# A minibinder against a Spirochaetota toxin

The target is a toxin from unclassified Spirochaetota, possibly a single domain of it.

Target sequence: MNFDFNKEKNELIDKERGISFYQVIEIISEKGVLLDINHPNPEKFPNQKMFVIEIDHYTYCIPYVINNETYFLKTIYANRNFLYLLKEDANE

Starting binder: MEEIEEIIKKLEEMAEELVKQAKALVKIVKKGKVSEEERRKIVRIIEYLMDAADDLVYLISLLRGEPPDSELSIYYAFKKAEILDEADN

Computed backbone of the complex, before any changes:
Amino acid sequence: MNFDFNKEKNELIDKERGISFYQVIEIISEKGVLLDINHPNPEKFPNQKMFVIEIDHYTYCIPYVINNETYFLKTIYANRNFLYLLKEDANE
Amino acid sequence: MEEIEEIIKKLEEMAEELVKQAKALVKIVKKGKVSEEERRKIVRIIEYLMDAADDLVYLISLLRGEPPDSELSIYYAFKKAEILDEADN
Repeated sequence: MNFDFNKEKNELIDKERGISFYQVIEIISEKGVLLDINHPNPEKFPNQKMFVIEIDHYTYCIPYVINNETYFLKTIYANRNFLYLLKEDANE
Repeated sequence: MEEIEEIIKKLEEMAEELVKQAKALVKIVKKGKVSEEERRKIVRIIEYLMDAADDLVYLISLLRGEPPDSELSIYYAFKKAEILDEADN
């Protein structure tokens, strides 16, 4: 997988939240994602998707677009609506 | 219960209003009449409004006894992504 992102945006997110796209890419490469979600309106947004990943026992959303086999990561934000994914699947 | 459904309906309306206000702030930022310092403060407010909308959607899922990964939760996750992208461009 080829990843890309806006480097100025990465510096801002890292400063504000202590999380960077480099860290996200490392997590995706080593652990994978919890979900890879398509946009619910694919006719209007055909290339917009979202990763959900675990960072330090919390869930984060990583919206992205696919351009020519490159995954362009747009931002990183925490989202409690996906915390249920961190409980063991086998028990549910 | 019909009373719980009325509360859910109100929570949905509140989440939609938060999105509406976030979009209004995006328009103000994009007009270019604010300093860069003011723009960053407004973008942070936009983030807070969208976080609040996500929280209201979470509360709706609890009231419905539904998993938090409902279509509504996914819809608002993408809505937040769209609005933040607009605010940055």

All complexes here are computed models, and the binding outcomes drawn from them are predictions rather than measurements.

## Step 1. Phe78Tyr and Asp88Thr

In the binder's third helix, Phe78 nestles among target Ile37, Asn38, His39, Pro40, Lys49 and Met50, while Asp88 forms a salt bridge with target Lys9. The pair of substitutions is predicted to be strongly deleterious, and the starting design remains the parent. No reliable complex emerges. A poorly accommodated hydroxyl or the missing charge could be responsible.

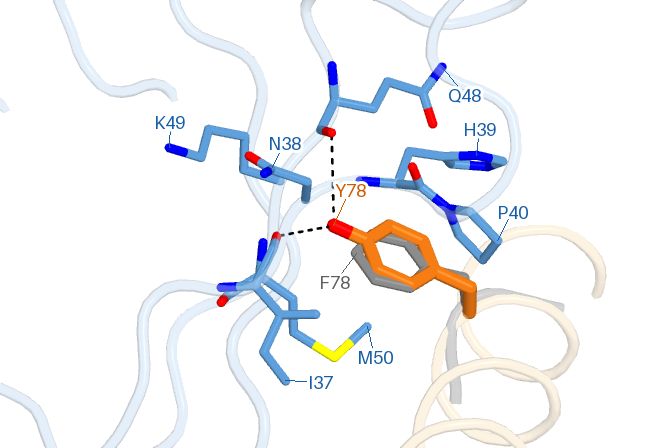
Binder Phe78Tyr beside target Ile37, Pro40 and Met50, with the old side chain gray, the new one orange and target residues blue. Throughout, dashed lines are the polar contacts of just the one model drawn; a bond that most other predictions lack is treated as absent in the text.

## Step 2. Asp85Ser

Binder Asp85, in helix 3, rests against target Lys74 in a salt bridge. The predicted effect is positive, and serine is carried forward. Ser85 only grazes the lysine, while binder Ile74 gains contact with target Pro40 and binder Glu47 no longer sits near the like-charged target Glu16. These adjustments may outweigh the lost bridge.

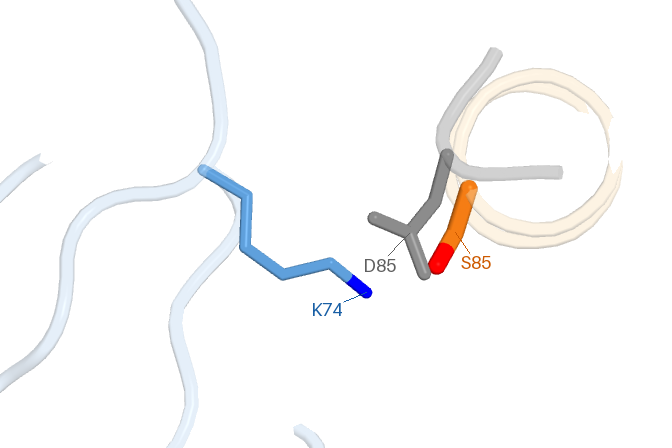
Binder Asp85Ser beside target Lys74.

## Step 3. Tyr58Leu, Pro68Ile and Phe78Ile

Binder Tyr58, in helix 2, touches target Arg80 and Asn81; loop residue Pro68 also meets Asn81; and Phe78 occupies the patch around target Ile37. The combination is computed to be highly unfavorable and is dropped. Its binding mode is uncertain. Losing aromatic surface may matter, but no single substitution can be blamed.

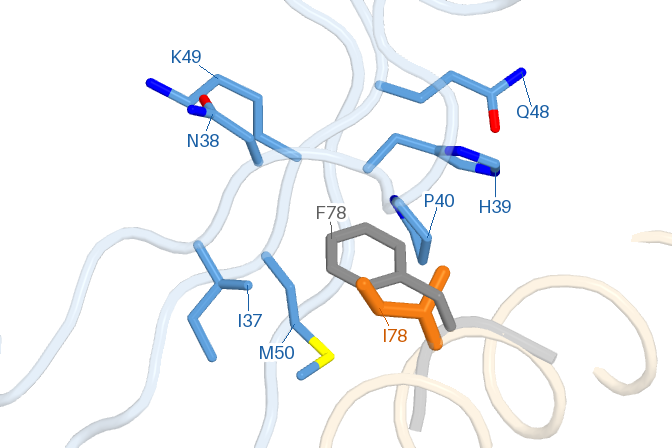
Binder Phe78Ile among target Ile37, His39, Pro40 and Met50.

## Step 4. Pro68Phe and Ile74Val

Binder Pro68 lies against target Asn81, and Ile74, in helix 3, against target Ile37, Pro40 and Phe82. The predicted effect is negative, so the parent stands. Phe68 meets target Tyr84 instead, and the shorter Val74 retains only Ile37. Thinner hydrophobic packing or a loop loosened by losing proline could explain the decline.

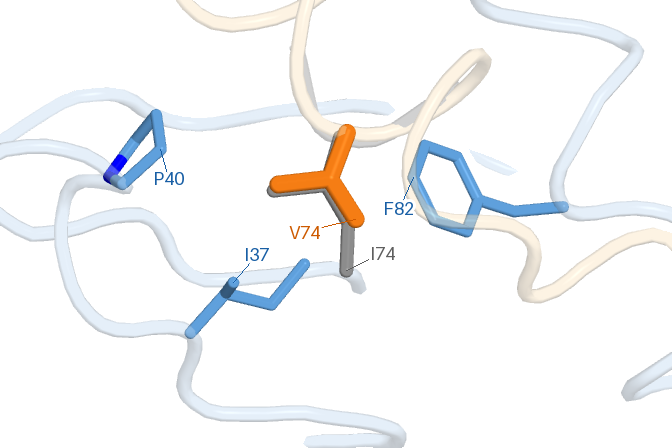
Binder Ile74Val with target Ile37, Pro40 and Phe82.

## Step 5. Glu47Asp and Tyr58Ala

In binder helix 2, Glu47 pairs with target Arg17, while Tyr58 leans on target Arg80 and has a backbone hydrogen bond with Asn81. Shortening both is predicted to be strongly deleterious, and neither change is kept. Asp47 has no lasting partner and Ala58 scarcely reaches Asn81, suggesting that this arrangement depends on at least one of the longer side chains.

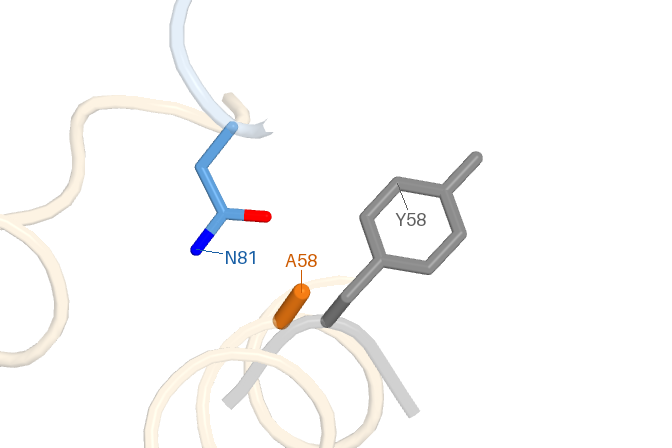
Binder Tyr58Ala near target Asn81, with the old binder superposed on the new pose.

## Step 6. Ile74Lys and Asp88Glu

Binder Ile74 contacts target Ile37, Pro40 and Phe82, and Asp88 pairs with target Lys9. The variant is computed to be very unfavorable and is discarded. Glu88 preserves the salt bridge, whereas Lys74 keeps only Ile37. A charge placed against a nonpolar surface is a plausible cost.

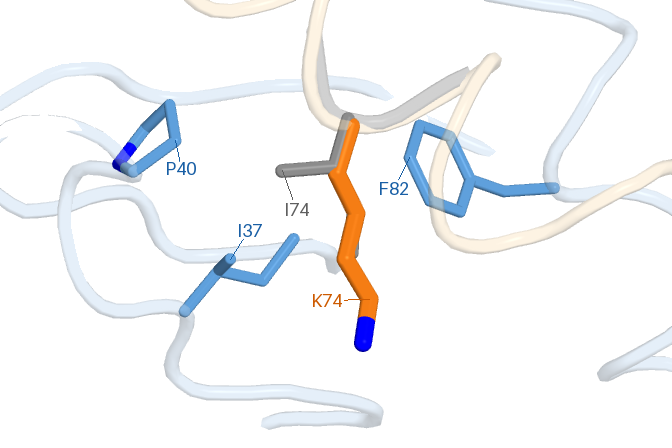
Binder Ile74Lys facing target Ile37, Pro40 and Phe82.

## Step 7. Phe78Val and Glu82Ile

Binder Phe78 spans the target's Ile37 patch; a turn along the helix, Glu82 hydrogen-bonds to target His39 and touches Phe45. The predicted effect is sharply negative, leaving the parent unchanged. Val78 reaches only target Pro40, and Ile82 meets His39 without a hydrogen bond. Both losses may contribute.

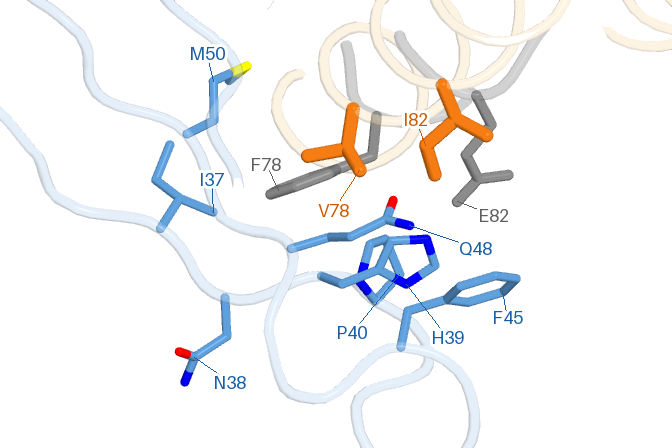
Binder Phe78Val and Glu82Ile with target His39, Pro40, Phe45 and their neighbors.

## Step 8. Ile74Arg and Phe78Ile

Binder Ile74 and Phe78 share target Ile37 and Pro40 as partners. Replacing them is predicted to be severely deleterious, and both are retained. The variant cannot be placed on the target with confidence, perhaps because adding a charge and removing a ring disrupts the helix's hydrophobic face.

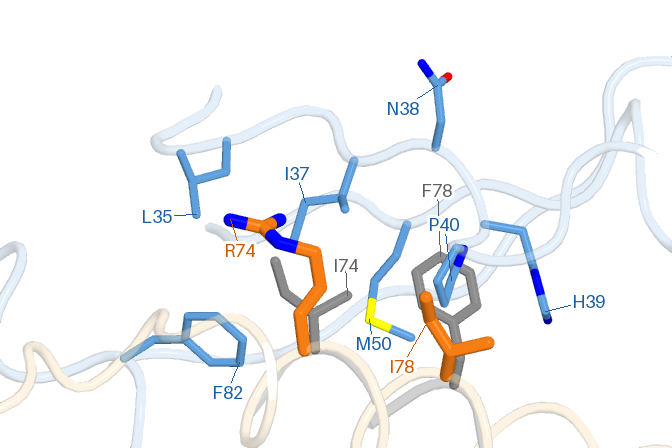
Binder Ile74Arg and Phe78Ile, overlaid on the earlier design's pose, near target Ile37, Pro40, Met50 and Phe82.

## Step 9. Lys80Ala, Ala81Ile and Glu82Phe

Along binder helix 3, Lys80 touches target Tyr77, Ala81 touches target Pro63, and Glu82 engages target His39 and Phe45. This set is computed to be highly unfavorable and is not adopted. With no dependable complex to inspect, crowding by the larger side chains at 81 and 82 is only a conjecture.

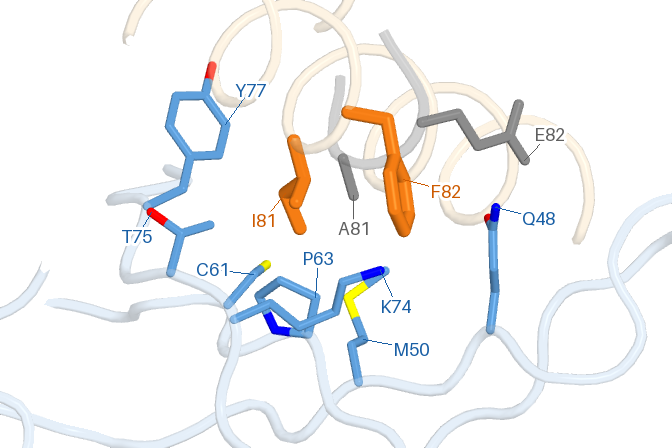
Binder Ala81Ile and Glu82Phe near target Gln48, Pro63, Lys74 and Tyr77.

## Step 10. Asp55Ser

Binder Asp55, in helix 2, forms a salt bridge with target Arg80. The substitution is predicted to be deleterious, so aspartate stays. Ser55 hardly meets the arginine, and the lost charge pairing is the likely reason.

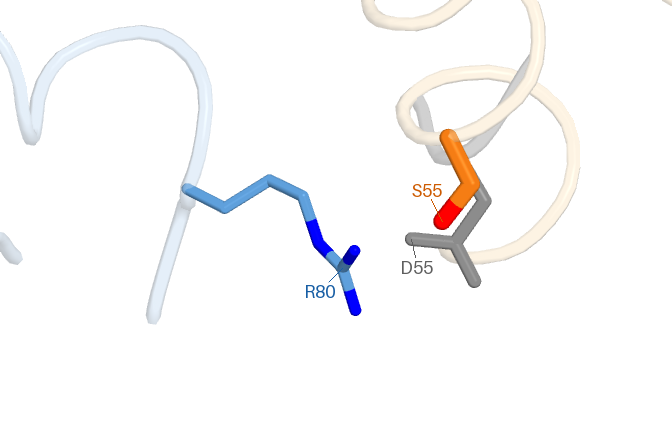
Binder Asp55Ser beside target Arg80.

## Step 11. Leu62Phe and Glu82Gln

Binder Leu62, in helix 2, has no persistent target contact; Glu82 engages target His39 and Phe45. A strongly negative effect is predicted, and the parent is kept. Neither new residue holds a target contact, and the binder shifts, losing Tyr58's contact with target Arg80. Either the lost charge or the added bulk might drive that movement.

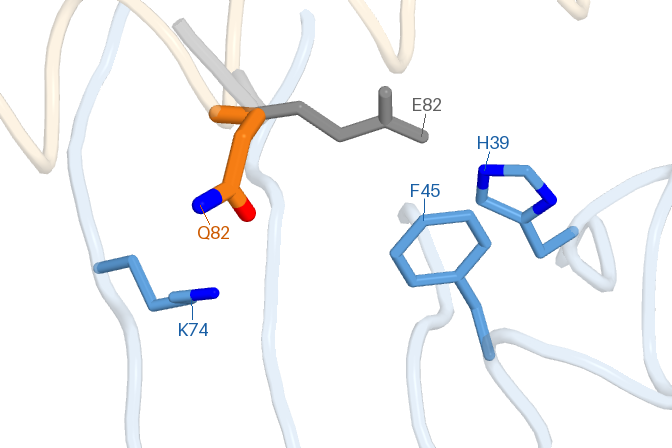
Binder Glu82Gln with target His39, Phe45 and Lys74.

## Step 12. Ile74Leu

Binder Ile74, against target Ile37, Pro40 and Phe82, is exchanged for its isomer. The change is computed to be very unfavorable and is set aside. Leu74 keeps Ile37 and Phe82 but loses Pro40. Branching appears to matter in this arrangement, although the contact change seems small for so large a penalty.

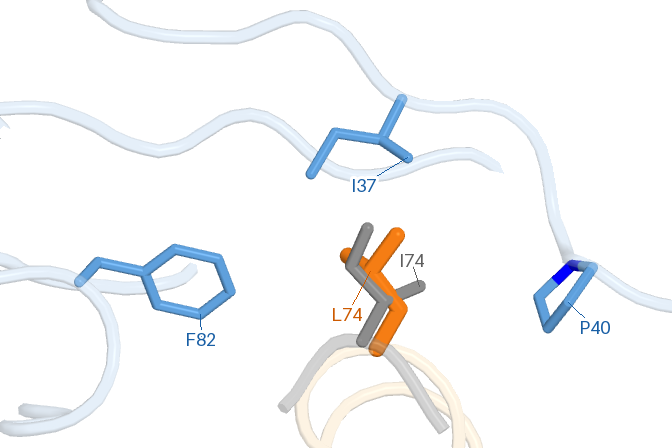
Binder Ile74Leu among target Ile37, Pro40 and Phe82.

## Step 13. Asp88Glu

Binder Asp88, paired with target Lys9, is lengthened by a methylene group. This is predicted to be neutral, and the parent stays. Glu88 makes the same bridge, so either acid seems to serve. By implication, Ile74Lys probably causes the loss in step 6.

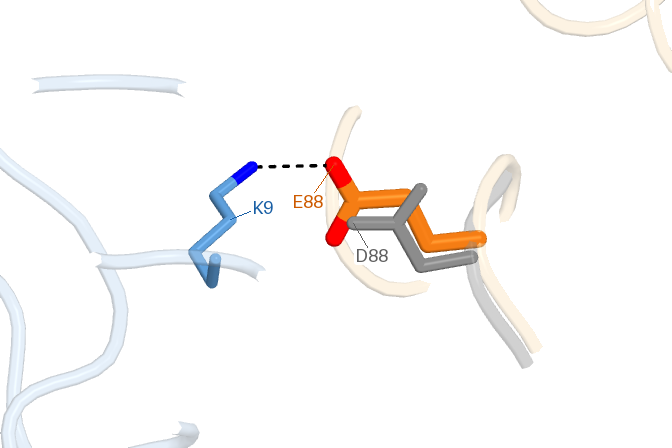
Binder Asp88Glu beside target Lys9.

## Step 14. Tyr75Thr, Lys80His and Asp88Glu

In binder helix 3, Tyr75 has no regular partner, Lys80 lies on target Tyr77, and Asp88 pairs with target Lys9. Together the substitutions are predicted to be beneficial, giving a new parent.

The binder resettles, with its Thr75 skimming target Pro40 and His80 keeping the Tyr77 contact. Glu88 now lies along target Lys9 and Ile13, bridges to Lys9 and Arg17, and hydrogen-bonds to target Thr75. Since Asp88Glu alone is computed to be neutral, its extra reach may help only alongside the other changes.

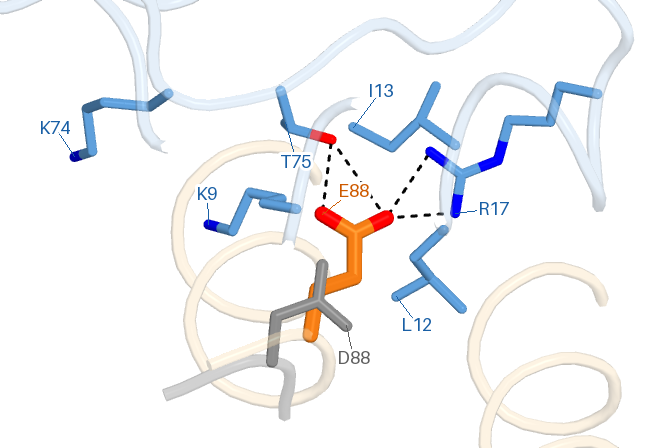
Binder Asp88Glu near target Lys9, Ile13, Arg17 and Thr75, with the old binder superposed on the new pose.

## Step 15. His80Tyr and Ala81Leu

Binder His80 and Ala81 rest on target Tyr77 and Pro63, respectively. Enlarging both is computed to be strongly unfavorable, and neither change survives. Tyr80 keeps its partner and Leu81 adds target Gln48 and Lys74, but the binder moves, and its Ser85 loses hydrogen bonding to target Lys9. The extra bulk may lever the helix out of position.

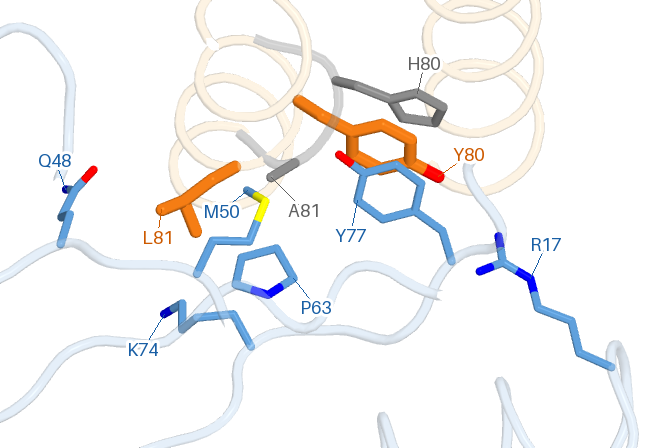
Binder His80Tyr and Ala81Leu with target Gln48, Pro63, Lys74 and Tyr77.

## Step 16. Ala77Asp and Glu88Leu

Binder Ala77, in helix 3, touches target Met50 and Phe82 and has a backbone hydrogen bond with target Tyr77; Glu88 holds the polar network around target Lys9. The predicted effect is strongly negative, so the parent remains. Asp77 adds a hydrogen bond to target Asn79 but brings charge against nonpolar residues. Leu88 touches target Leu12 and Ile13 without the polar bonds. Either change could be costly.

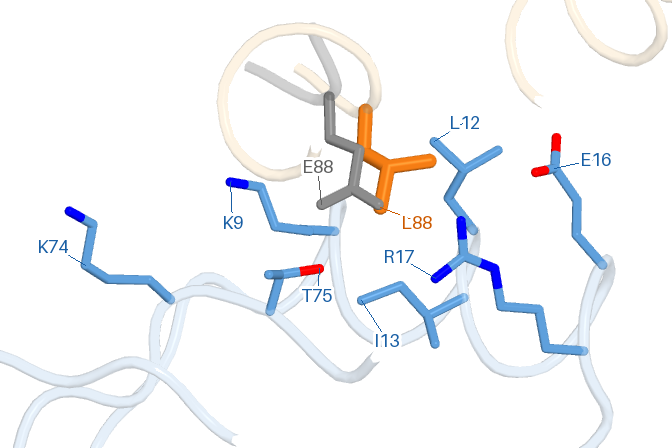
Binder Glu88Leu among target Lys9, Leu12, Ile13 and Arg17.

## Step 17. Glu47Asp and Tyr58Ala

In the current parent, binder Glu47 pairs with target Arg17, and Tyr58 touches target Asn81. The pair is computed to be favorable and is carried forward, in contrast to step 5.

Both new residues make only glancing contact, while binder Ile74 regains target Phe82 and Glu88 loses its bridge to target Lys9. Tyr58 has already given up target Arg80 and its hydrogen bond in step 14, which may make it cheaper to remove. The contacts do not fully explain the gain.

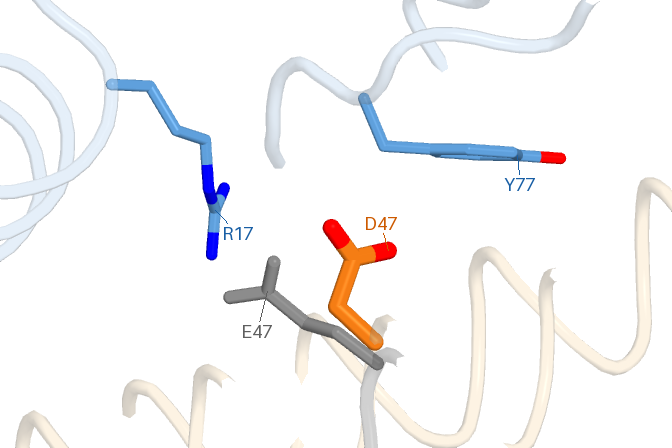
Binder Glu47Asp near target Arg17 and Tyr77.

## Step 18. Val43Ile and Ile74Leu

Binder Val43, in helix 2, brushes target Arg17, and Ile74 contacts target Ile37 and Phe82. The predicted effect is positive, and both substitutions are kept. Ile43 lightly meets target Leu12 and Arg17, Leu74 retains the isoleucine's partners, and binder Glu71 gains target Pro40. Unlike in step 12, position 74 has no Pro40 contact to lose, which may make leucine acceptable. Neither substitution can be credited alone.

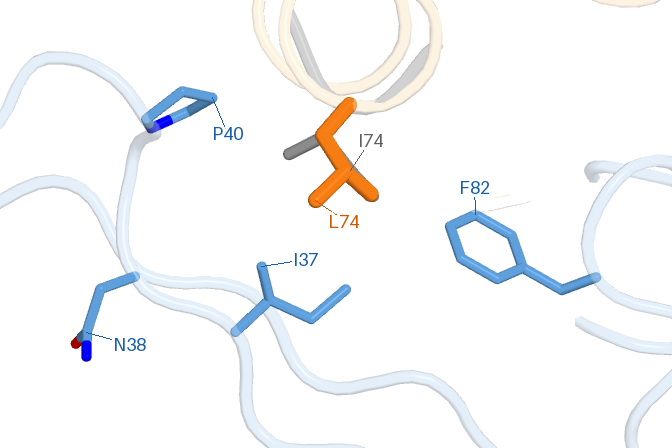
Binder Ile74Leu with target Ile37, Asn38, Pro40 and Phe82.

## Step 19. Glu13Lys and Gly32Asn

Binder Glu13, in helix 1, and Gly32, in a loop, have no sustained target contact. The substitutions are predicted to be neutral and are not retained. The new residues also find no partners, probably because they lie away from the interface.

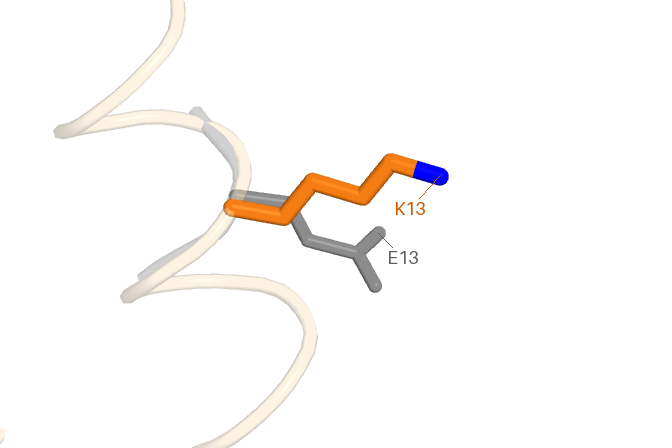
Binder Glu13Lys, with no target residue near enough to draw.

## The resulting design and what the target favors

The best design comes from step 18 and is predicted to bind far better than the start, through a confidently modeled interface. It carries Val43Ile, Glu47Asp, Tyr58Ala, Ile74Leu, Tyr75Thr, Lys80His, Asp85Ser and Asp88Glu.

Final binder: MEEIEEIIKKLEEMAEELVKQAKALVKIVKKGKVSEEERRKIIRIIDYLMDAADDLVALISLLRGEPPDSELSLTYAFKHAEILSEAEN

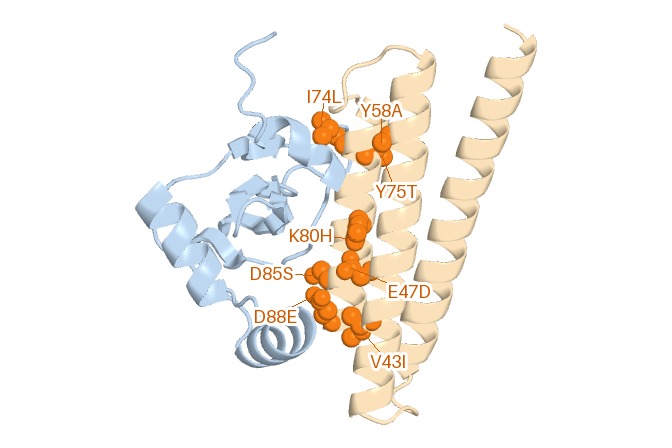
The final complex, with the target pale blue, the binder pale orange and side chains that differ from the start as orange spheres.

The predictions favor a hydrophobic face on binder helix 3: phenylalanine at 78 against target Ile37, Pro40 and Met50, isoleucine or leucine at 74 depending on the surrounding design, and small alanines at 77 and 81. Every variant altering Phe78, Ala77 or Ala81 fares much worse, although none changes them in isolation.

Around this core, the models favor acids facing target arginines, with binder Asp55 at Arg80 and Glu88 at Arg17. Binder Glu82 pairs with target Lys74, binder Arg40 and Arg44 with target Glu16, and the small, polar Ser85 hydrogen-bonds to target Lys9.

The predictions argue against charge at binder positions 74 and 77, bulk at 81, and removing the acids at 55, 82 and 88. Preferences at 47, 58 and 74 appear to depend on how the binder sits, and deserve retesting whenever it shifts.